# Editing a minibinder against an MqsA family antitoxin

The target was a type II toxin-antitoxin system MqsA family antitoxin from Cyanophyceae, possibly a single domain of it, and the starting design was a helical minibinder of 87 residues. Every structure and outcome here came from computation, with nothing measured in an assay.

Target sequence: MVCHYCRKEGVQNRRITRTYGKGEDLLVIENIPVVSCPNCGERYLTAATLHEIERIKLQRKTLAVERLVEVASFPL

Starting design: MSKEERRELFRERASELLSGFAEAVERNPRSPSALNEFLEAGYELASEMAESGEYSGEKRRLIQEYADDPRKFRSPREFVDRFLALL

In silico complex, binder last:
Amino acid sequence: MVCHYCRKEGVQNRRITRTYGKGEDLLVIENIPVVSCPNCGERYLTAATLHEIERIKLQRKTLAVERLVEVASFPL
Amino acid sequence: MSKEERRELFRERASELLSGFAEAVERNPRSPSALNEFLEAGYELASEMAESGEYSGEKRRLIQEYADDPRKFRSPREFVDRFLALL
Repeated sequence: MVCHYCRKEGVQNRRITRTYGKGEDLLVIENIPVVSCPNCGERYLTAATLHEIERIKLQRKTLAVERLVEVASFPL
Repeated sequence: MSKEERRELFRERASELLSGFAEAVERNPRSPSALNEFLEAGYELASEMAESGEYSGEKRRLIQEYADDPRKFRSPREFVDRFLALL
């Protein structure tokens, strides 16, 4: 597999967690595949991954599970 | 505030946000991470329209078309112009 930026081989597949939204609408998506290139330092999501994230957001009531989470906040 | 005034305010915010990301892509057109940020901003704006009661399926499809093959567009600016025309 080659890097979309520098076109050298050796890219790695990594998994990350991202949050979307805020407050009581917060969604956490785990195990998002990220392409990471050790040669040029670029990290990116493929088009397929971006589409899947959007699908998860649209179908969150079906695809997501609820968990209790601790929330801390700096004073406003 | 009228419905038309609210749409115009949203259009102005969307234009400012997307233009900033489009400029970043234009400065580094080979960067997949800049493209990722641009596309995610588009998806977030489309979601805001859905929450306000506006259907945004066409906006999401436009974003998906650009993500699938950016070469179908002359520039990130063309994508922004088409996205804003759907508002």

The binder lay against the target with its second and third helices and the loop before the second. At one end, its Arg30 and Pro32 rested on the target's Tyr5, while its Ser31 and Ser33 hydrogen-bonded to the target's Glu42, in a strand. In the middle, the binder's Asn36 bonded to the backbone of target Leu45, and its Glu40 paired with target Arg18. At the other end, binder residues including Tyr43, Arg60, Gln64 and Asp68 faced a helical stretch of the target carrying Leu50, His51, Glu54 and Lys57.

Each trial edited the best binder so far, called the baseline, and was compared with it.

Trial 1. The variant with aspartate in place of Pro32 and histidine in place of Leu39 was predicted to bind worse. Both positions lay in the second helix, where the proline had nestled among target His4, Tyr5, Glu42 and Tyr44 and the leucine had met target Leu50. No reliable bound arrangement emerged. A negative charge beside Glu42 or a polar ring against Leu50 could have been responsible.

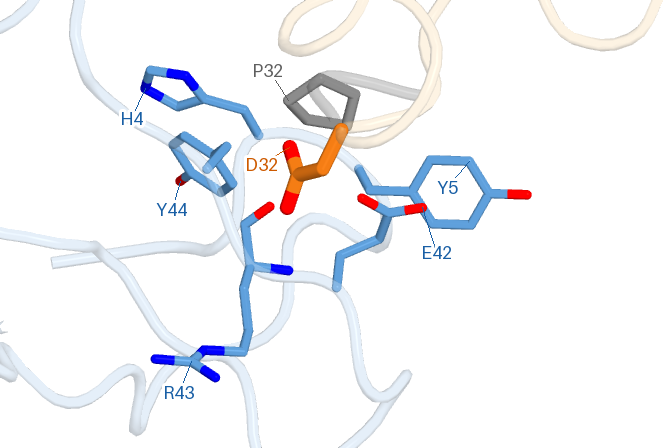
Aspartate in place of Pro32, laid onto the earlier pose, with the old side chain gray, the new one orange, and target His4, Tyr5, Glu42, Arg43 and Tyr44 blue. Only one of the repeated predictions is pictured each time, with dashes for its possible hydrogen bonds; some don't hold up in repeat predictions, and the text doesn't count them.

Trial 2. With aspartate in place of Ser47, the design looked like a better binder in the prediction. The serine, in the second helix, had lacked a steady partner, whereas the aspartate formed a salt bridge with target Lys57. That pairing apparently outweighed the nearby negative charge of target Glu54. Elsewhere, binder Asn28 settled against target Tyr5, while binder Glu40 and Arg60 lost some packing. The edit was carried forward.

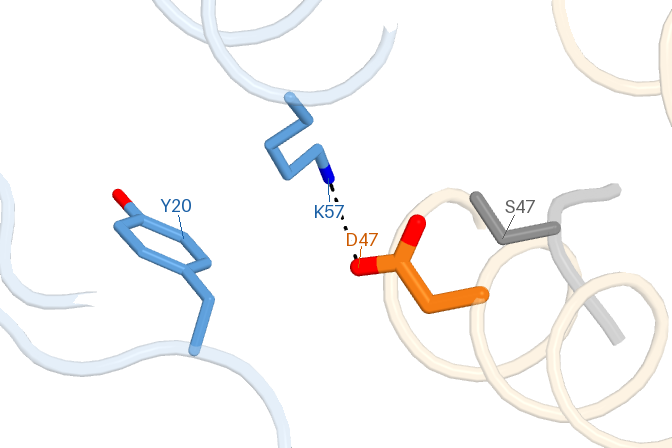
Aspartate in place of Ser47, with target Tyr20 and Lys57.

Trial 3. Lysine in place of Ser33 and histidine in place of Tyr43 had a strongly unfavorable computed effect on binding. The serine had held target Glu42 through both backbone and side chain, and the tyrosine had leaned on target Glu54. The variant could not be placed with confidence. Although lysine complements glutamate in charge, it may have been too long for this spot; the histidine may also have contributed.

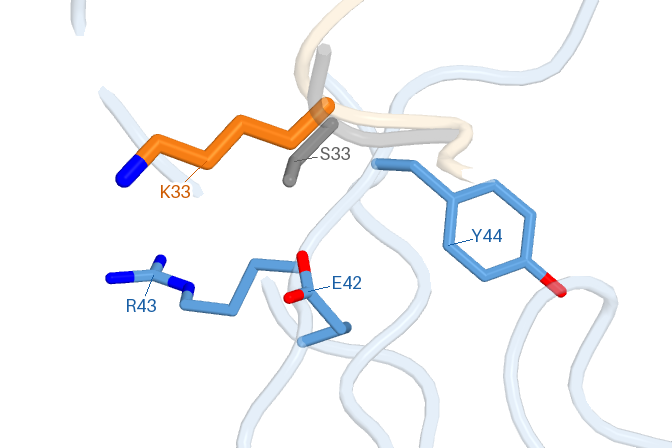
Lysine in place of Ser33, with target Glu42, Arg43 and Tyr44.

Trial 4. When aspartate was introduced in place of Asn36, the modelled complex was far weaker. The asparagine, in the second helix, had lain against target Tyr44 and Leu45 and hydrogen-bonded to the Leu45 backbone. Aspartate has nearly the same shape, but it is charged and lacks the amide's hydrogen bond donor. That likely explains why no dependable fit remained.

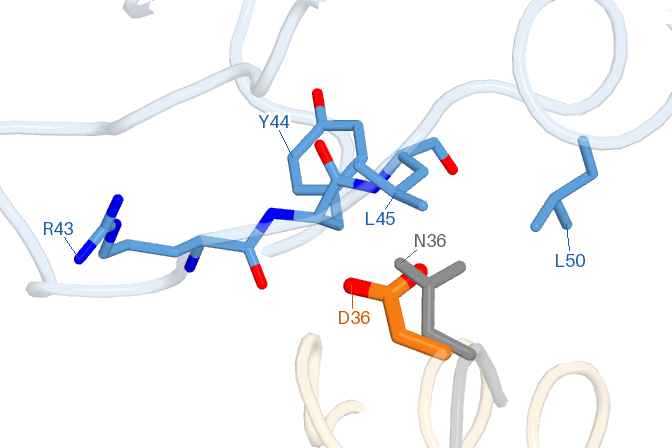
Aspartate in place of Asn36, overlaid on the earlier pose, with target Arg43, Tyr44, Leu45 and Leu50.

Trial 5. The variant with lysine in place of Arg60 and methionine in place of Ala67 was expected to bind far worse. In the third helix, the arginine had formed a salt bridge with target Glu54 and touched Leu58, while the alanine had only grazed target Ala47. The binder's placement became uncertain. Lysine's shorter reach and methionine's extra bulk were both plausible causes.

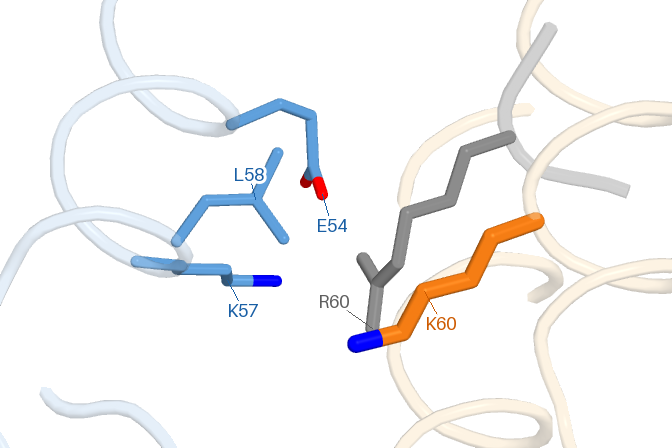
Lysine in place of Arg60, with target Glu54, Lys57 and Leu58.

Trial 6. With leucine in place of Arg30 and lysine in place of Tyr43, the modelled design looked like a much poorer binder. The loop arginine had rested on target Tyr5, close to the like charge of target Arg7, and the tyrosine had covered target Glu54. On charge alone both edits might have helped, yet no convincing complex formed. Lost packing at either site may have mattered more.

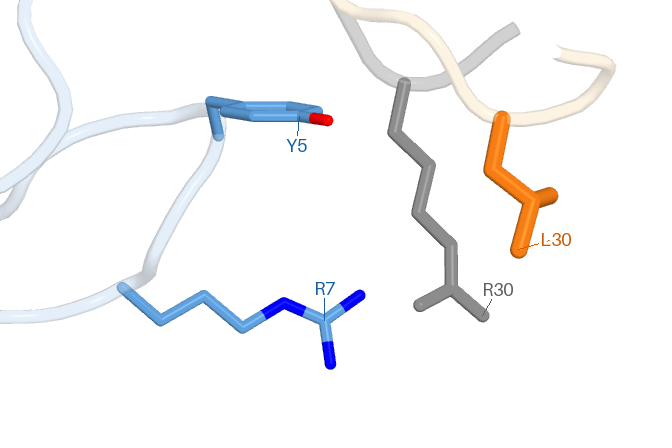
Leucine in place of Arg30, laid onto the earlier pose, with target Tyr5 and Arg7.

Trial 7. The predicted effect of leucine in place of Ser33 and asparagine in place of Glu51 was heavily unfavorable. The variant found no clear position on the target. Glu51, far along the second helix, had made no lasting contact, whereas leucine removed the hydroxyl that had bonded to target Glu42. That made the loss of Ser33 the likelier cause, though it was never tested alone.

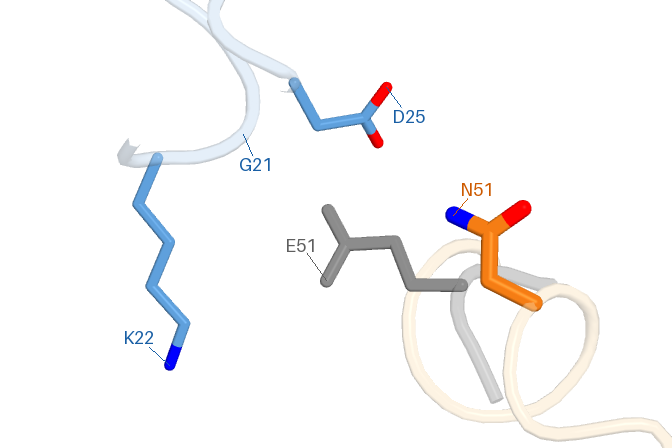
Asparagine in place of Glu51, overlaid on the earlier pose, with target Gly21, Lys22 and Asp25.

Trial 8. When lysine went in place of Arg30, the computed complex was about as tight as before. The lysine lay against target Tyr5 as the arginine had, suggesting that either long side chain could supply this packing. The close approach to target Arg7 disappeared without evident benefit, and the baseline kept its arginine.

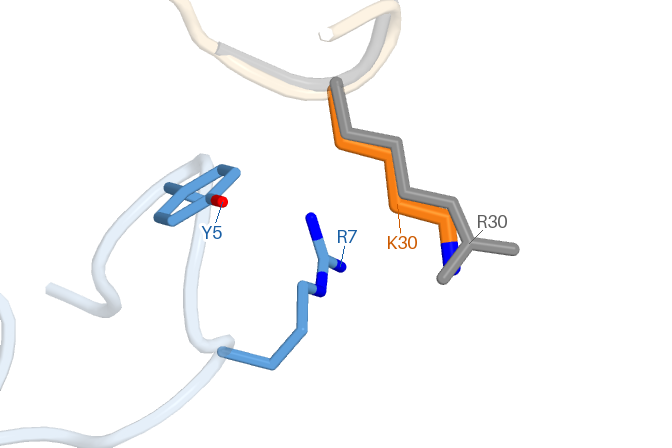
Lysine in place of Arg30, with target Tyr5 and Arg7.

Trial 9. The variant with tryptophan in place of Ser31 was predicted to bind much worse. This small loop residue had touched target Tyr5 while hydrogen-bonding to target Glu42. With tryptophan there was no trustworthy binding geometry, probably because its large ring could neither fit the space nor reproduce the hydroxyl's bond.

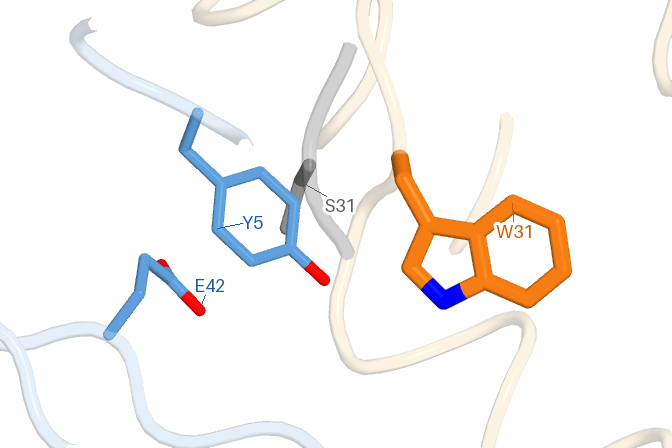
Tryptophan in place of Ser31, with target Tyr5 and Glu42.

Trial 10. With phenylalanine in place of Leu39, the design looked far weaker in the prediction. In the baseline, the leucine had only brushed target Leu50, so a larger hydrophobic group might have closed the gap. Instead the binder lost its well-defined placement. The light contact did not explain so large a loss, though a rigid ring may have crowded its neighbors.

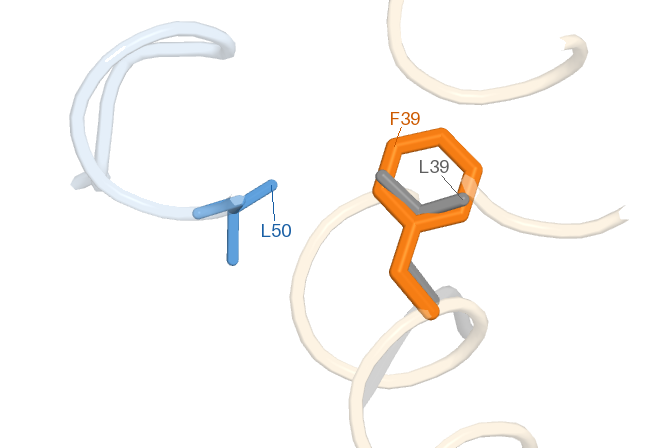
Phenylalanine in place of Leu39, with target Leu50.

Trial 11. Aspartate in place of Asn28 and leucine in place of Pro32 had a strongly favorable effect on computed binding. The loop aspartate kept the packing against target Tyr5 and added a hydrogen bond to it. Where the proline had touched target Tyr5, Glu42 and Tyr44, the leucine lay against His4 and Tyr44 and bonded to Glu42 through its backbone. Binder Ser33 also gained a bond to the backbone of target Arg43. Replacing proline frees a backbone NH, which plausibly helped extend this network, but neither edit was isolated. Both were carried forward.

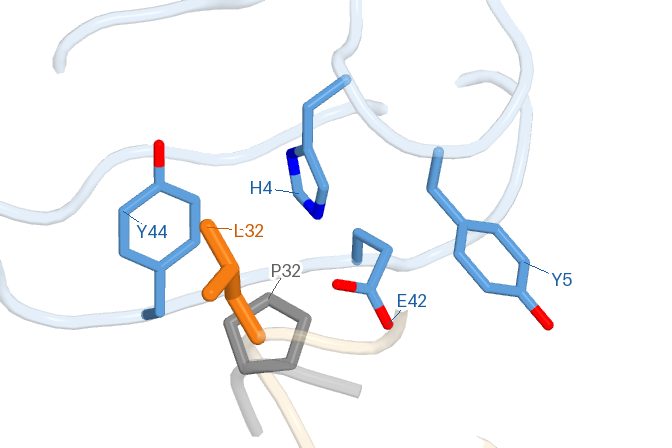
Leucine in place of Pro32, with target His4, Tyr5, Glu42 and Tyr44.

Trial 12. When phenylalanine was put in place of Tyr43 and aspartate in place of Glu44, predicted binding was essentially unchanged. The phenylalanine kept the ring's contact with target Glu54 and also reached Leu50. The glutamate had no steady partner in this baseline, while the aspartate paired with target Arg18. The added contacts did not explain the flat result, and the baseline stood.

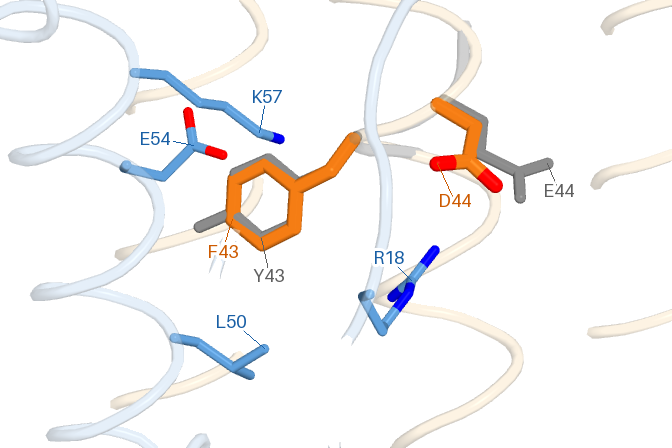
Phenylalanine in place of Tyr43 and aspartate in place of Glu44, with target Arg18, Leu50, Glu54 and Lys57.

Trial 13. The variant with arginine in place of Ala24 was expected to bind about as well as the baseline. This position sat in the first helix, and neither side chain engaged the target consistently. The added charge presumably had nothing to act on, and the edit was not kept.

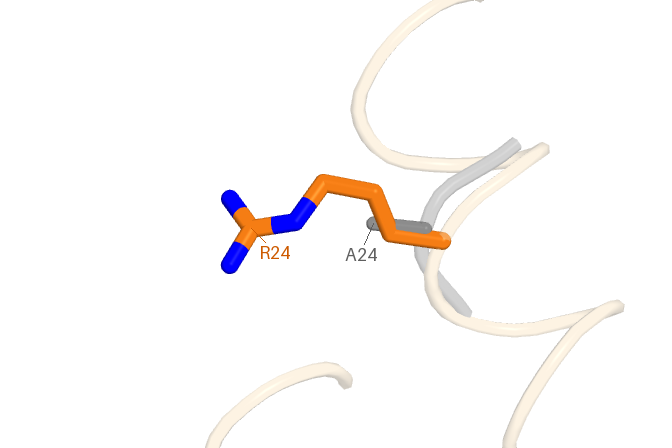
Arginine in place of Ala24, with no target residue near enough to draw.

Trial 14. With valine in place of Glu40 and glutamine in place of Ala67, the modelled design looked like a far worse binder. Valine could not replace the glutamate's salt bridge to target Arg18, and glutamine added bulk where alanine had skimmed target Ala47. Either change could account for the lack of a credible bound structure.

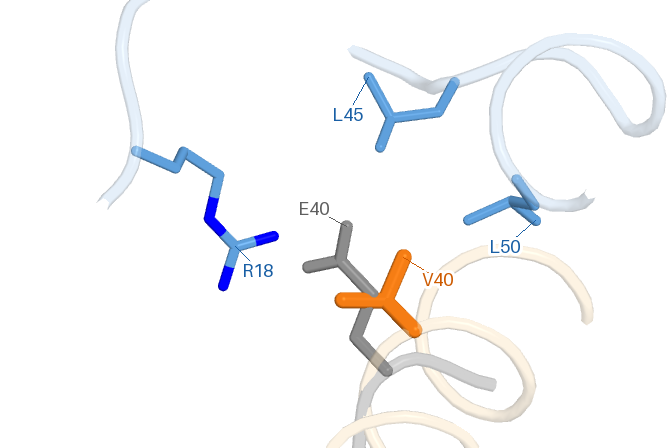
Valine in place of Glu40, with target Arg18, Leu45 and Leu50.

Trial 15. Glutamate in place of Asp47 and tyrosine in place of Gln64 were sharply unfavorable for predicted binding. Yet the glutamate kept the salt bridge with target Lys57, and the tyrosine, in the third helix, rested on target His51 as the glutamine had. Two close approaches between like charges even disappeared. The contacts left this loss unexplained.

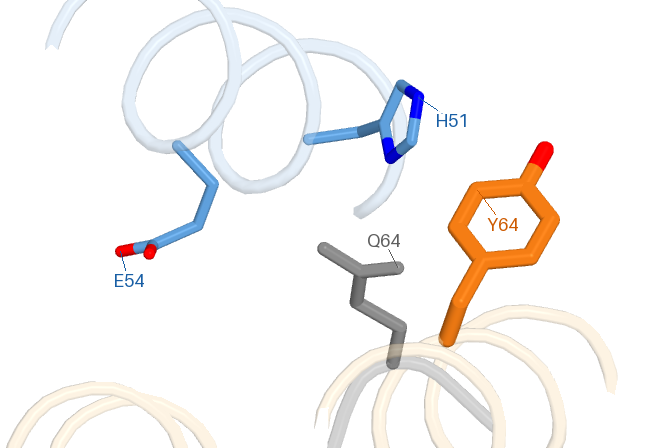
Tyrosine in place of Gln64, with target His51 and Glu54.

Trial 16. When phenylalanine was introduced in place of Tyr43 and leucine in place of Gln64, the modelled complex was tighter. The glutamine had touched only target His51, but the leucine spanned Leu50, His51 and Glu54. The phenylalanine again added target Leu50 to its contact with Glu54, while binder Leu39 lost touch with Leu50. The two nonpolar side chains seemed to cover this helical face better. Trial 12 hinted that the leucine mattered, although its second edit clouded the comparison. Both edits were kept.

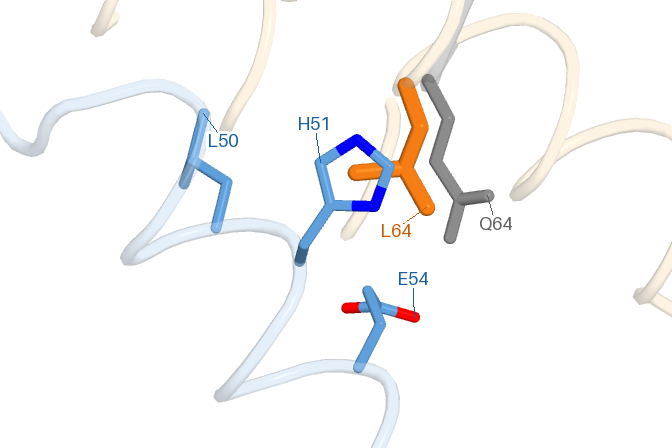
Leucine in place of Gln64, with target Leu50, His51 and Glu54.

That variant was the best overall, with a confidently modelled interface and far better predicted binding than the start. It carried aspartate in place of Asn28, leucine in place of Pro32, phenylalanine in place of Tyr43, aspartate in place of Ser47 and leucine in place of Gln64.

Final design: MSKEERRELFRERASELLSGFAEAVERDPRSLSALNEFLEAGFELADEMAESGEYSGEKRRLILEYADDPRKFRSPREFVDRFLALL

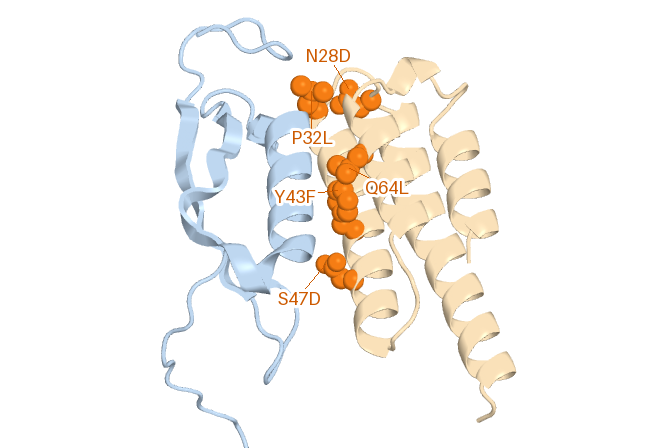
The final complex, with the target pale blue, the binder pale orange and the side chains that differ from the start as orange spheres.

Around the target's Tyr5 and Glu42, the predictions favored a close hydrogen bond network: aspartate at binder position 28, small serines at 31 and 33, and leucine at 32, lying against target His4 and Tyr44. Arginine and lysine served about equally at 30. In the middle, they favored a neutral amide at 36, facing the backbone of target Leu45.

Along the target's helical face, they favored phenylalanine at binder position 43 together with leucine at 64, covering target Leu50. Charged side chains surrounded that patch: the binder's Glu40, Asp47, Arg60 and Asp68 met the target's Arg18, Lys57, Glu54 and His51, respectively.

The clearest things to avoid, each tested alone, were tryptophan at binder position 31, aspartate at 36 and phenylalanine at 39. Paired edits suggested similar caution about replacing Ser33, Glu40 or Arg60, enlarging Ala67, putting histidine or lysine at 43, or combining glutamate at 47 with tyrosine at 64. Overall, the predictions favored keeping the small polar anchors intact and adding well-fitted packing and complementary charge around them.